Side-chain swaps in a nanobody against a bacterial cupin

The starting design is a 121-residue nanobody that sits against a bacterial cupin, mostly on its loops. Both structures and outcomes here are computed, so read every effect on binding as a prediction.

Target: MRGEDEIEWLPAALHRQLVQKELLSPAEAGELNLQLWKILRERTEPGGAILPHTHDTAEIIHFTRGEVRALLGGERTDCGPGDTLIVPAGAIHGVSNTAAGPSEQISFFIPEKGKENFGHTELEPDIEI

Starting nanobody: QVQLQESGGGLEQPGGSLRLSCATSGVTGRIVLVGWYRQAPGKQRELVATFYGPTTKFYADFVEGRFTISRDNAKNTVYLQMNGLRPEDTAVYYCHALEVGESKTDYKDYWGQGTQVTVSS

The two are predicted to dock like this:
Amino acid sequence: MRGEDEIEWLPAALHRQLVQKELLSPAEAGELNLQLWKILRERTEPGGAILPHTHDTAEIIHFTRGEVRALLGGERTDCGPGDTLIVPAGAIHGVSNTAAGPSEQISFFIPEKGKENFGHTELEPDIEI
Amino acid sequence: QVQLQESGGGLEQPGGSLRLSCATSGVTGRIVLVGWYRQAPGKQRELVATFYGPTTKFYADFVEGRFTISRDNAKNTVYLQMNGLRPEDTAVYYCHALEVGESKTDYKDYWGQGTQVTVSS
Repeated sequence: MRGEDEIEWLPAALHRQLVQKELLSPAEAGELNLQLWKILRERTEPGGAILPHTHDTAEIIHFTRGEVRALLGGERTDCGPGDTLIVPAGAIHGVSNTAAGPSEQISFFIPEKGKENFGHTELEPDIEI
Repeated sequence: QVQLQESGGGLEQPGGSLRLSCATSGVTGRIVLVGWYRQAPGKQRELVATFYGPTTKFYADFVEGRFTISRDNAKNTVYLQMNGLRPEDTAVYYCHALEVGESKTDYKDYWGQGTQVTVSS
């Protein structure tokens, strides 16, 4: 068991309005032989964003704090605490916080059954958040 | 390598105006954020305003409609028009850009050297 203060907030992609905690790191998932890439807790300050991108795992995003706009496959949806977004592997997605307060989410990154090579992200700079 | 050059800072009276400029050069990838942060002595650097790509803008709540971010793509320059200045706006203002490289695998942050804005009481 690890307490809240034992997991460090780290910069995500050097964007100061976005930080993350690795609740389960890729190395730990590998050591446990899990069919899972990672579990993250992410905090987005006002004006922050998880910019448009894809990855080769599915992502289950459970929002826990604040209000955001989520991009998934060309559609934008407002999300708040208790909402869950299911991102298929390869789908373009992102999250922006244009509200006055911080937002948080917990994300699970899960490959397809039996897939052995995963954990690859491609950024989508031509897509506006 | 992206380089950012700020200008336009200075001393103003409360209620006055300043226009900050940030000239951008050396871009080889795609700029996905460009905007302004500020840092007062003893405080953390904070976002003031930014573009997300070509059109979408964000303003921090404390701006309260007083500042406007704009850009001139022909000059590769981003501006911050600051009206209704208050003593609490005193800070070093930094231009910030976020670049996605040609490989599309990572972001790179770039910061200018900063320009001082001082609003007297």

Numbering runs sequentially along each chain, with no antibody scheme. From CDR1, Arg30 and Val32 meet target Pro125, Arg30 forms a salt bridge with target Asp126, and Leu33 rests against target His15 and Leu51. From CDR2, Tyr52 and Phe58 cover the target's Gly47 loop, while Thr55 and Thr56 hydrogen-bond to target Glu128. CDR3 brings Val100, Lys104 and Tyr107 around target Leu123. Framework residues Leu47 and Trp111 reach target Gln17 and Arg16, respectively. Every swap below is in the nanobody and is made on the running best.

1. With Arg30Gly and Val100Ile, the binder is likely far looser than the running best. Glycine gives up the salt bridge to target Asp126, and isoleucine adds bulk where Val100 fits against target Leu123 and Pro125. Either could be costly, but the variant cannot be placed reliably, so its new contacts are unknown.

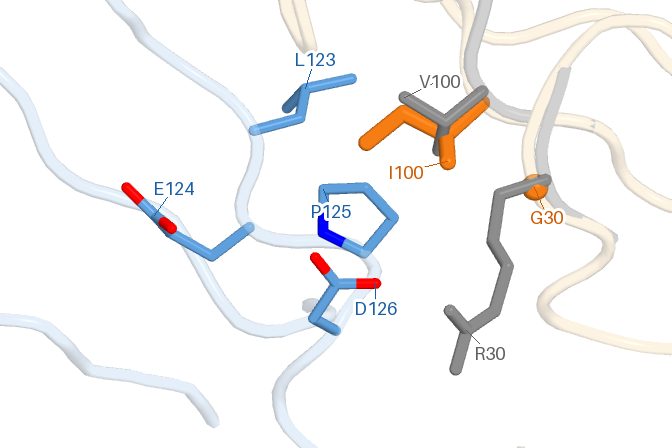
Arg30Gly and Val100Ile overlaid on the earlier pose near target Leu123, Pro125 and Asp126, with old side chains gray, new ones orange and target residues blue. Each close-up shows one of several predicted models, with close polar atoms joined by dashes; the text goes by what most predictions agree on, which may be fewer bonds.

2. For Val32Ile and Tyr107Val, the prediction is that binding deteriorates sharply. Val32 touches target Pro125, and Tyr107 spreads over target Ala13, Leu51 and Leu123. No dependable binding mode emerges. Valine is probably too short to cover the ring's hydrophobic patch, though the larger residue at 32 may contribute.

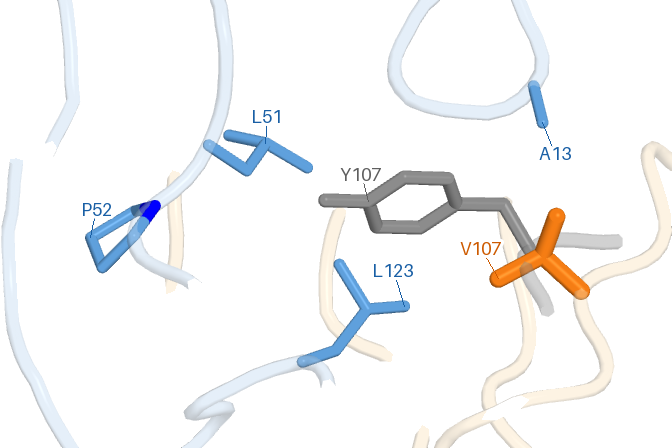
Tyr107Val with target Ala13, Leu51 and Leu123.

3. Computed against the running best, Tyr52Arg with Tyr107Phe is strongly negative for binding. Tyr52 hydrogen-bonds to the backbone of target Gly47 and leans on Ile129; arginine brings a charge to that largely nonpolar spot. Phenylalanine at 107 loses only a hydroxyl. With the pose uncertain, I cannot separate their effects.

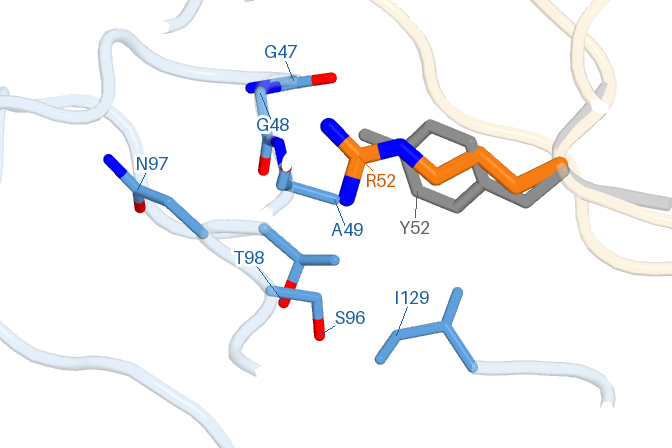
Tyr52Arg overlaid on the earlier pose near target Gly47 and Ile129.

4. Once Lys104Ile and Tyr107Leu are introduced, the modelled interaction weakens greatly. Lys104 lies along target Glu122, Leu123 and Pro125, with a backbone-to-backbone hydrogen bond to Leu123. A branched isoleucine may follow that strand poorly, and leucine offers less surface than the Tyr107 ring. The model settles on no clear arrangement.

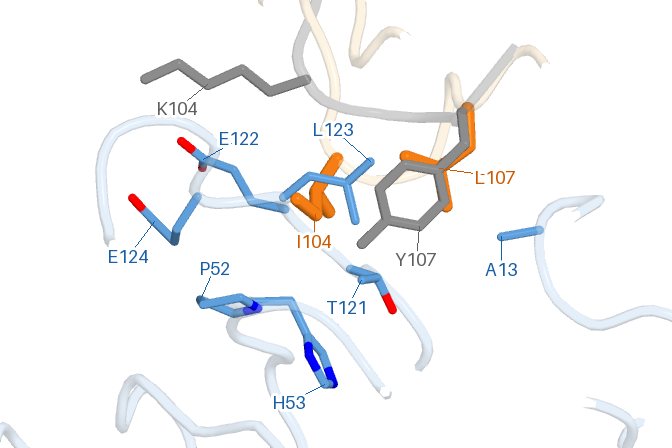
Lys104Ile and Tyr107Leu overlaid on the earlier pose near target Ala13, Glu122 and Leu123.

5. Phe58Ile with Asp106Glu likely leaves the binder much looser. Phe58 lies over target Pro46, Gly47 and Thr98, whereas Asp106 only grazes target Leu123. The variant's placement is unresolved, but I suspect the lost ring, since a flat face suits a shallow proline-glycine surface.

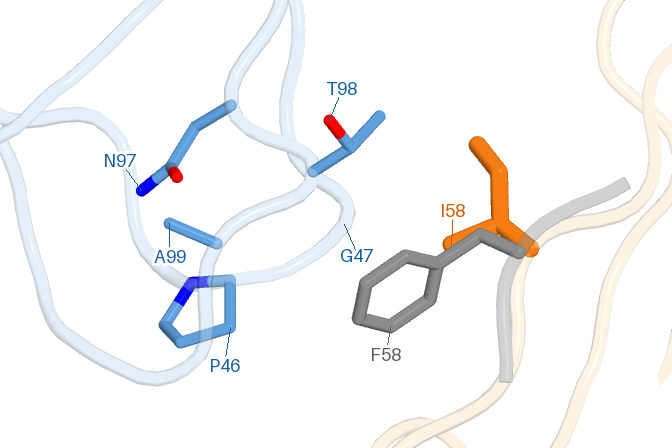
Phe58Ile overlaid on the earlier pose near target Pro46, Gly47 and Thr98.

6. The takeaway for Lys104Arg and Tyr107Phe is a steep drop in predicted binding. These swaps preserve the charge beside target Glu122 and the ring against target Leu51 and Leu123, yet no trustworthy pose remains. The old contacts do not explain so large an effect.

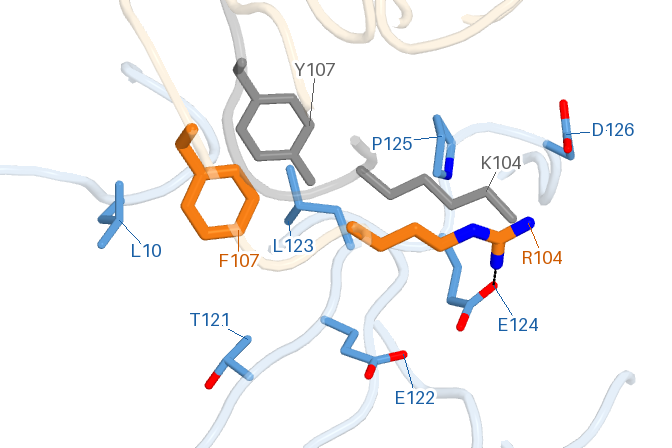
Lys104Arg and Tyr107Phe with target Glu122, Leu123 and Pro125.

7. Asp106Pro with Asp109Gln computes as heavily unfavorable for binding. Asp106 just brushes target Leu123 and Asp109 has no consistent partner on the target, so direct contacts say little about why the pose becomes uncertain. Proline restricts the backbone and might reshape CDR3 between Lys104 and Tyr107.

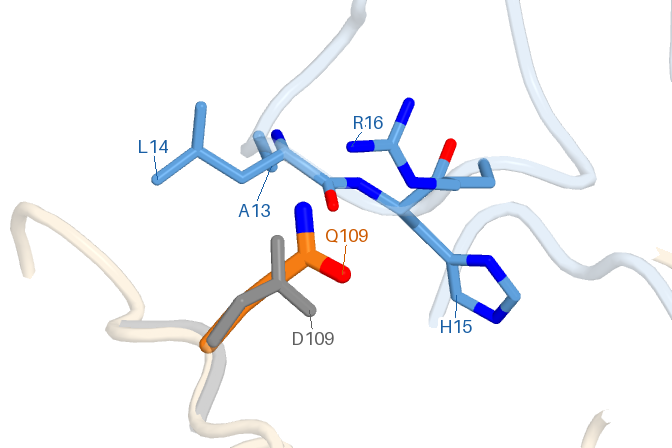
Asp109Gln overlaid on the earlier pose near target Leu14, His15 and Arg16.

8. With Phe58Met and Tyr107Leu in place, the predicted interaction becomes far weaker. The rings over target Pro46 and Gly47 and against target Leu51 and Leu123 both give way to aliphatic chains, and the nanobody finds no convincing position. Hydrophobicity alone appears insufficient at one or both sites.

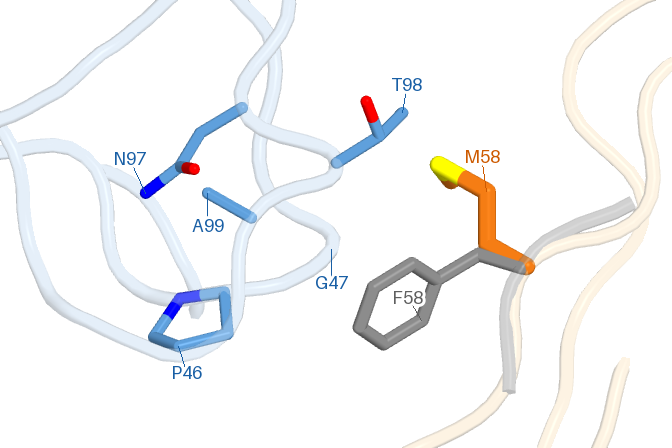
Phe58Met overlaid on the earlier pose near target Pro46, Gly47 and Thr98.

9. Carrying Phe58Ile and Lys104Arg, the binder is likely much looser than the running best. It loses the ring over target Pro46 and Gly47 and puts a broader charged group along target Glu122 to Pro125. No firm pose results. Each swap has appeared in another losing pair, but neither is isolated.

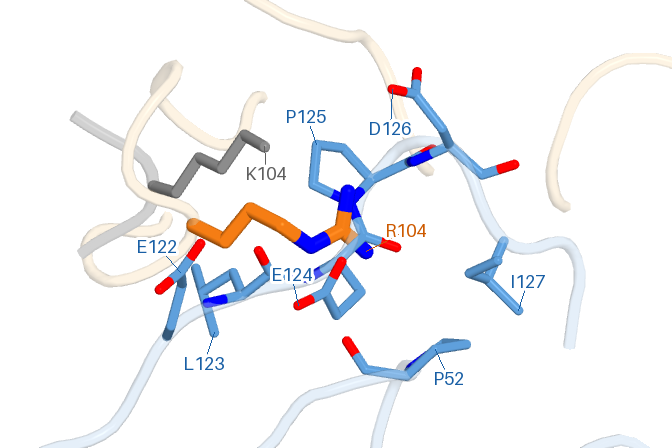
Lys104Arg overlaid on the earlier pose near target Glu122, Leu123 and Pro125.

10. For Pro54Lys and Asp106Glu, the prediction is that binding improves. Pro54 rests against target Glu128, Lys54 only skims it, and Glu106 stays as marginal to target Leu123 as the aspartate. These contacts do not explain the gain, though a positive charge near the acidic target tail, or a freer CDR2 backbone, could help. Glu106 is evidently tolerated here, which points toward Phe58Ile in trial 5. Both swaps carry forward into the new running best.

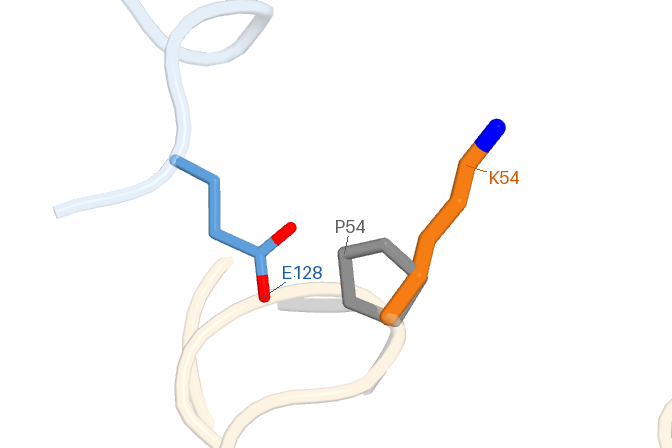
Pro54Lys with target Glu128.

11. Computed against that design, Leu33Gln with Tyr107Leu is strongly negative for binding. Leu33 touches target His15 and Leu51, and Tyr107 now covers target Leu14, Leu51 and Leu123. A polar amide and a smaller side chain plausibly erode the hydrophobic cover of Leu51 together, though the new geometry is undetermined.

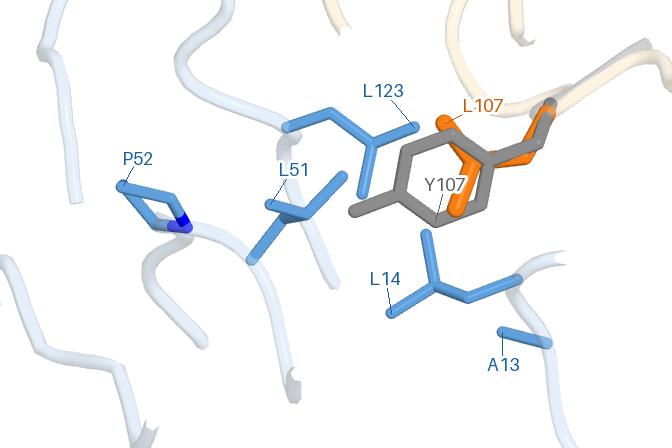
Tyr107Leu overlaid on the earlier pose near target Leu14, Leu51 and Leu123.

12. Once Phe58Tyr and Tyr107Trp are introduced, the modelled interaction weakens greatly. Here the new contacts can be read. Tyr58 keeps target Pro46 and Gly47 but loses Thr98. Trp107 keeps target Leu14 and Leu123, and gains contact with Ala13 and a hydrogen bond to its backbone, but leaves Leu51. I infer that the added bond does not repay the poorer fit of one or both larger side chains.

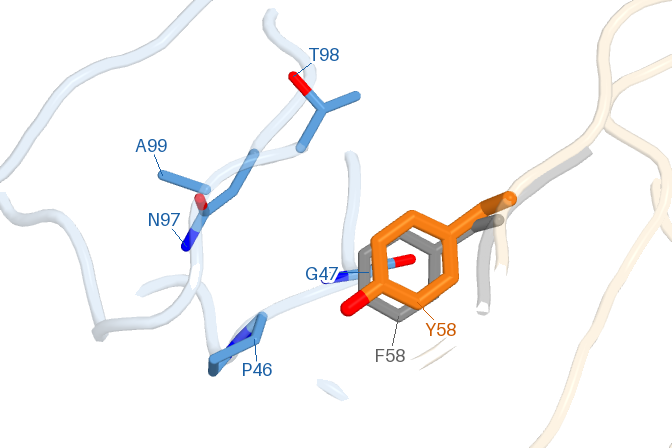
Phe58Tyr with target Pro46, Gly47 and Thr98.

13. Val32Phe with Val100Asp likely makes the binder far looser. Both valines meet target Pro125, with Val32 also reaching target Leu51 and Val100 reaching target Leu123. The variant has no well-defined pose. A ring may crowd this corner, and a carboxylate is expensive to bury against leucine and proline.

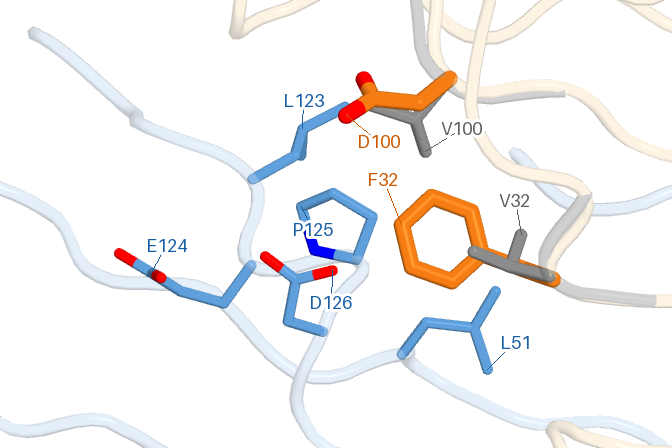
Val32Phe and Val100Asp overlaid on the earlier pose near target Leu51, Leu123 and Pro125.

14. The takeaway for Val32Gly and Tyr107Trp is that predicted binding falls a long way. Glycine removes the side chain touching target Leu51 and Pro125, and tryptophan already misses Leu51 in trial 12. That leucine may be left poorly covered, although the docking is too uncertain to show it.

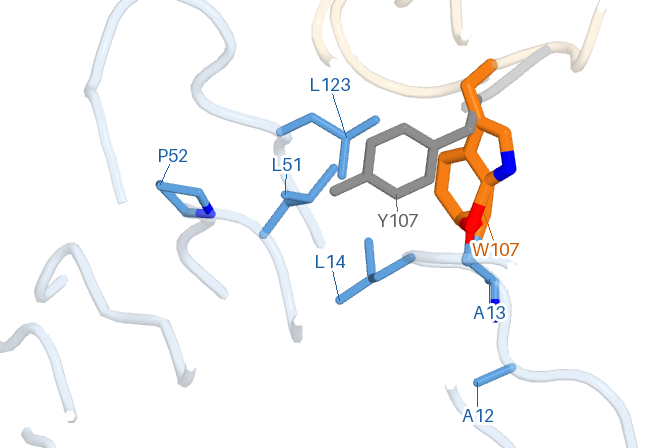
Tyr107Trp with target Leu14, Leu51 and Leu123.

15. Tyr52Leu with Leu98Gly computes as positive for binding. Leu52 stays against target Gly47, giving up the tyrosine's hydrogen bond and its contact with target Ile129. Gly98 no longer touches target Leu14. Elsewhere, nanobody Tyr37 gains target Arg16 and Tyr107 gains target His15, while Val32 loses target Leu51 and Tyr107 loses target Leu123. The smaller side chains may let the nanobody settle toward the His15 loop, but neither swap can take the credit alone. Both are kept in the new running best.

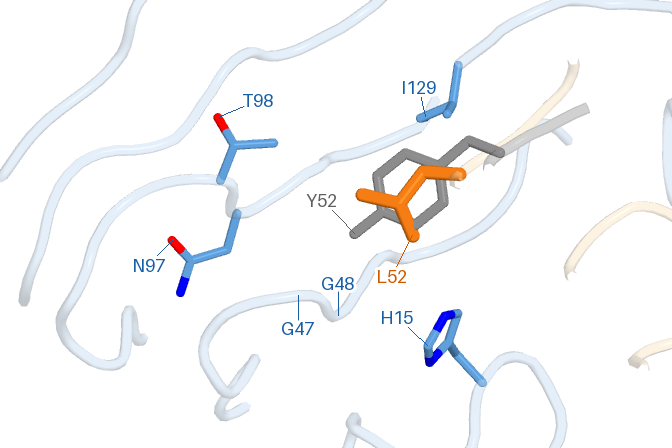
Tyr52Leu with target His15, Gly47 and Ile129.

16. With Phe58Met and Tyr107Arg introduced, the predicted interaction is much weaker. Phe58 still covers target Pro46, Gly47 and Thr98, and Tyr107 sits against target Leu14, His15 and Leu51. Flexible chains replace both rings, one bringing charge between leucines, which may be why no reliable pose survives.

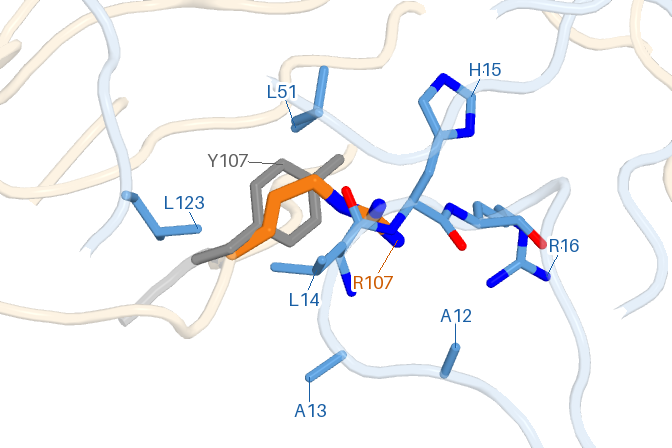
Tyr107Arg overlaid on the earlier pose near target Leu14, His15 and Leu51.

17. With Val32Phe and Thr50Leu, the binder is likely far looser than the running best. Val32 meets target Pro125, and Thr50 lies at the fringe of target Gly47. Both swaps add bulk and might hold the surfaces apart, but the model cannot seat the variant with confidence.

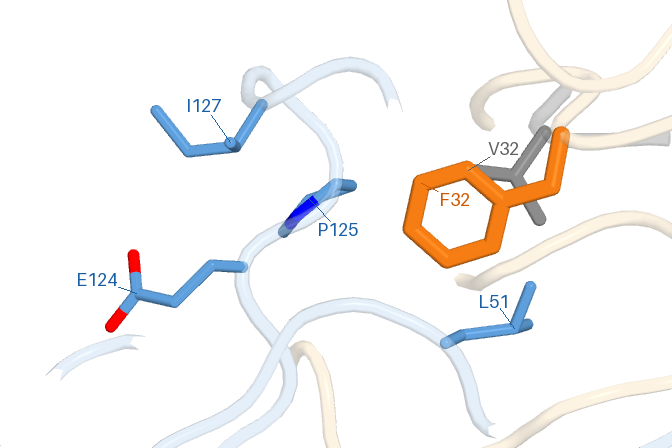
Val32Phe with target Leu51 and Pro125.

The overall best is the design from trial 15, carrying Tyr52Leu, Pro54Lys, Leu98Gly and Asp106Glu. It is predicted to bind better than the start, with moderate confidence in the interface. In its model, nanobody Tyr37 hydrogen-bonds to target Gln17, and the backbone of Lys54 hydrogen-bonds to target Glu128.

Final nanobody: QVQLQESGGGLEQPGGSLRLSCATSGVTGRIVLVGWYRQAPGKQRELVATFLGKTTKFYADFVEGRFTISRDNAKNTVYLQMNGLRPEDTAVYYCHAGEVGESKTEYKDYWGQGTQVTVSS

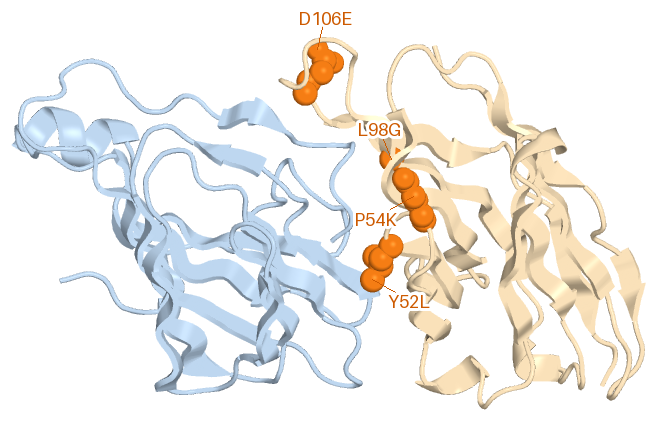
The final complex, with the target pale blue, the nanobody pale orange and side chains that differ from the start as orange spheres.

The predictions favor a binder that keeps its close fit at several patches. It wants phenylalanine at 58 over target Pro46, Gly47 and Thr98, and tyrosine at 107 against target Leu14, His15 and Leu51, with Leu33 alongside. Around target Pro125, it wants compact valines at 32 and 100, Arg30 paired with target Asp126, and Lys104 with its backbone bonded to target Leu123. Framework Tyr37, Leu47 and Trp111 supply the contacts to target Arg16 and Gln17.

The room for change lies in leucine at 52 paired with glycine at 98, and lysine at 54 paired with glutamate at 106. The predictions argue against resizing Val32, putting polar or charged groups on the hydrophobic patches, proline at 106, and even conservative replacements at 58, 100, 104 and 107. Because every swap comes with a partner, these position-by-position preferences remain inferences.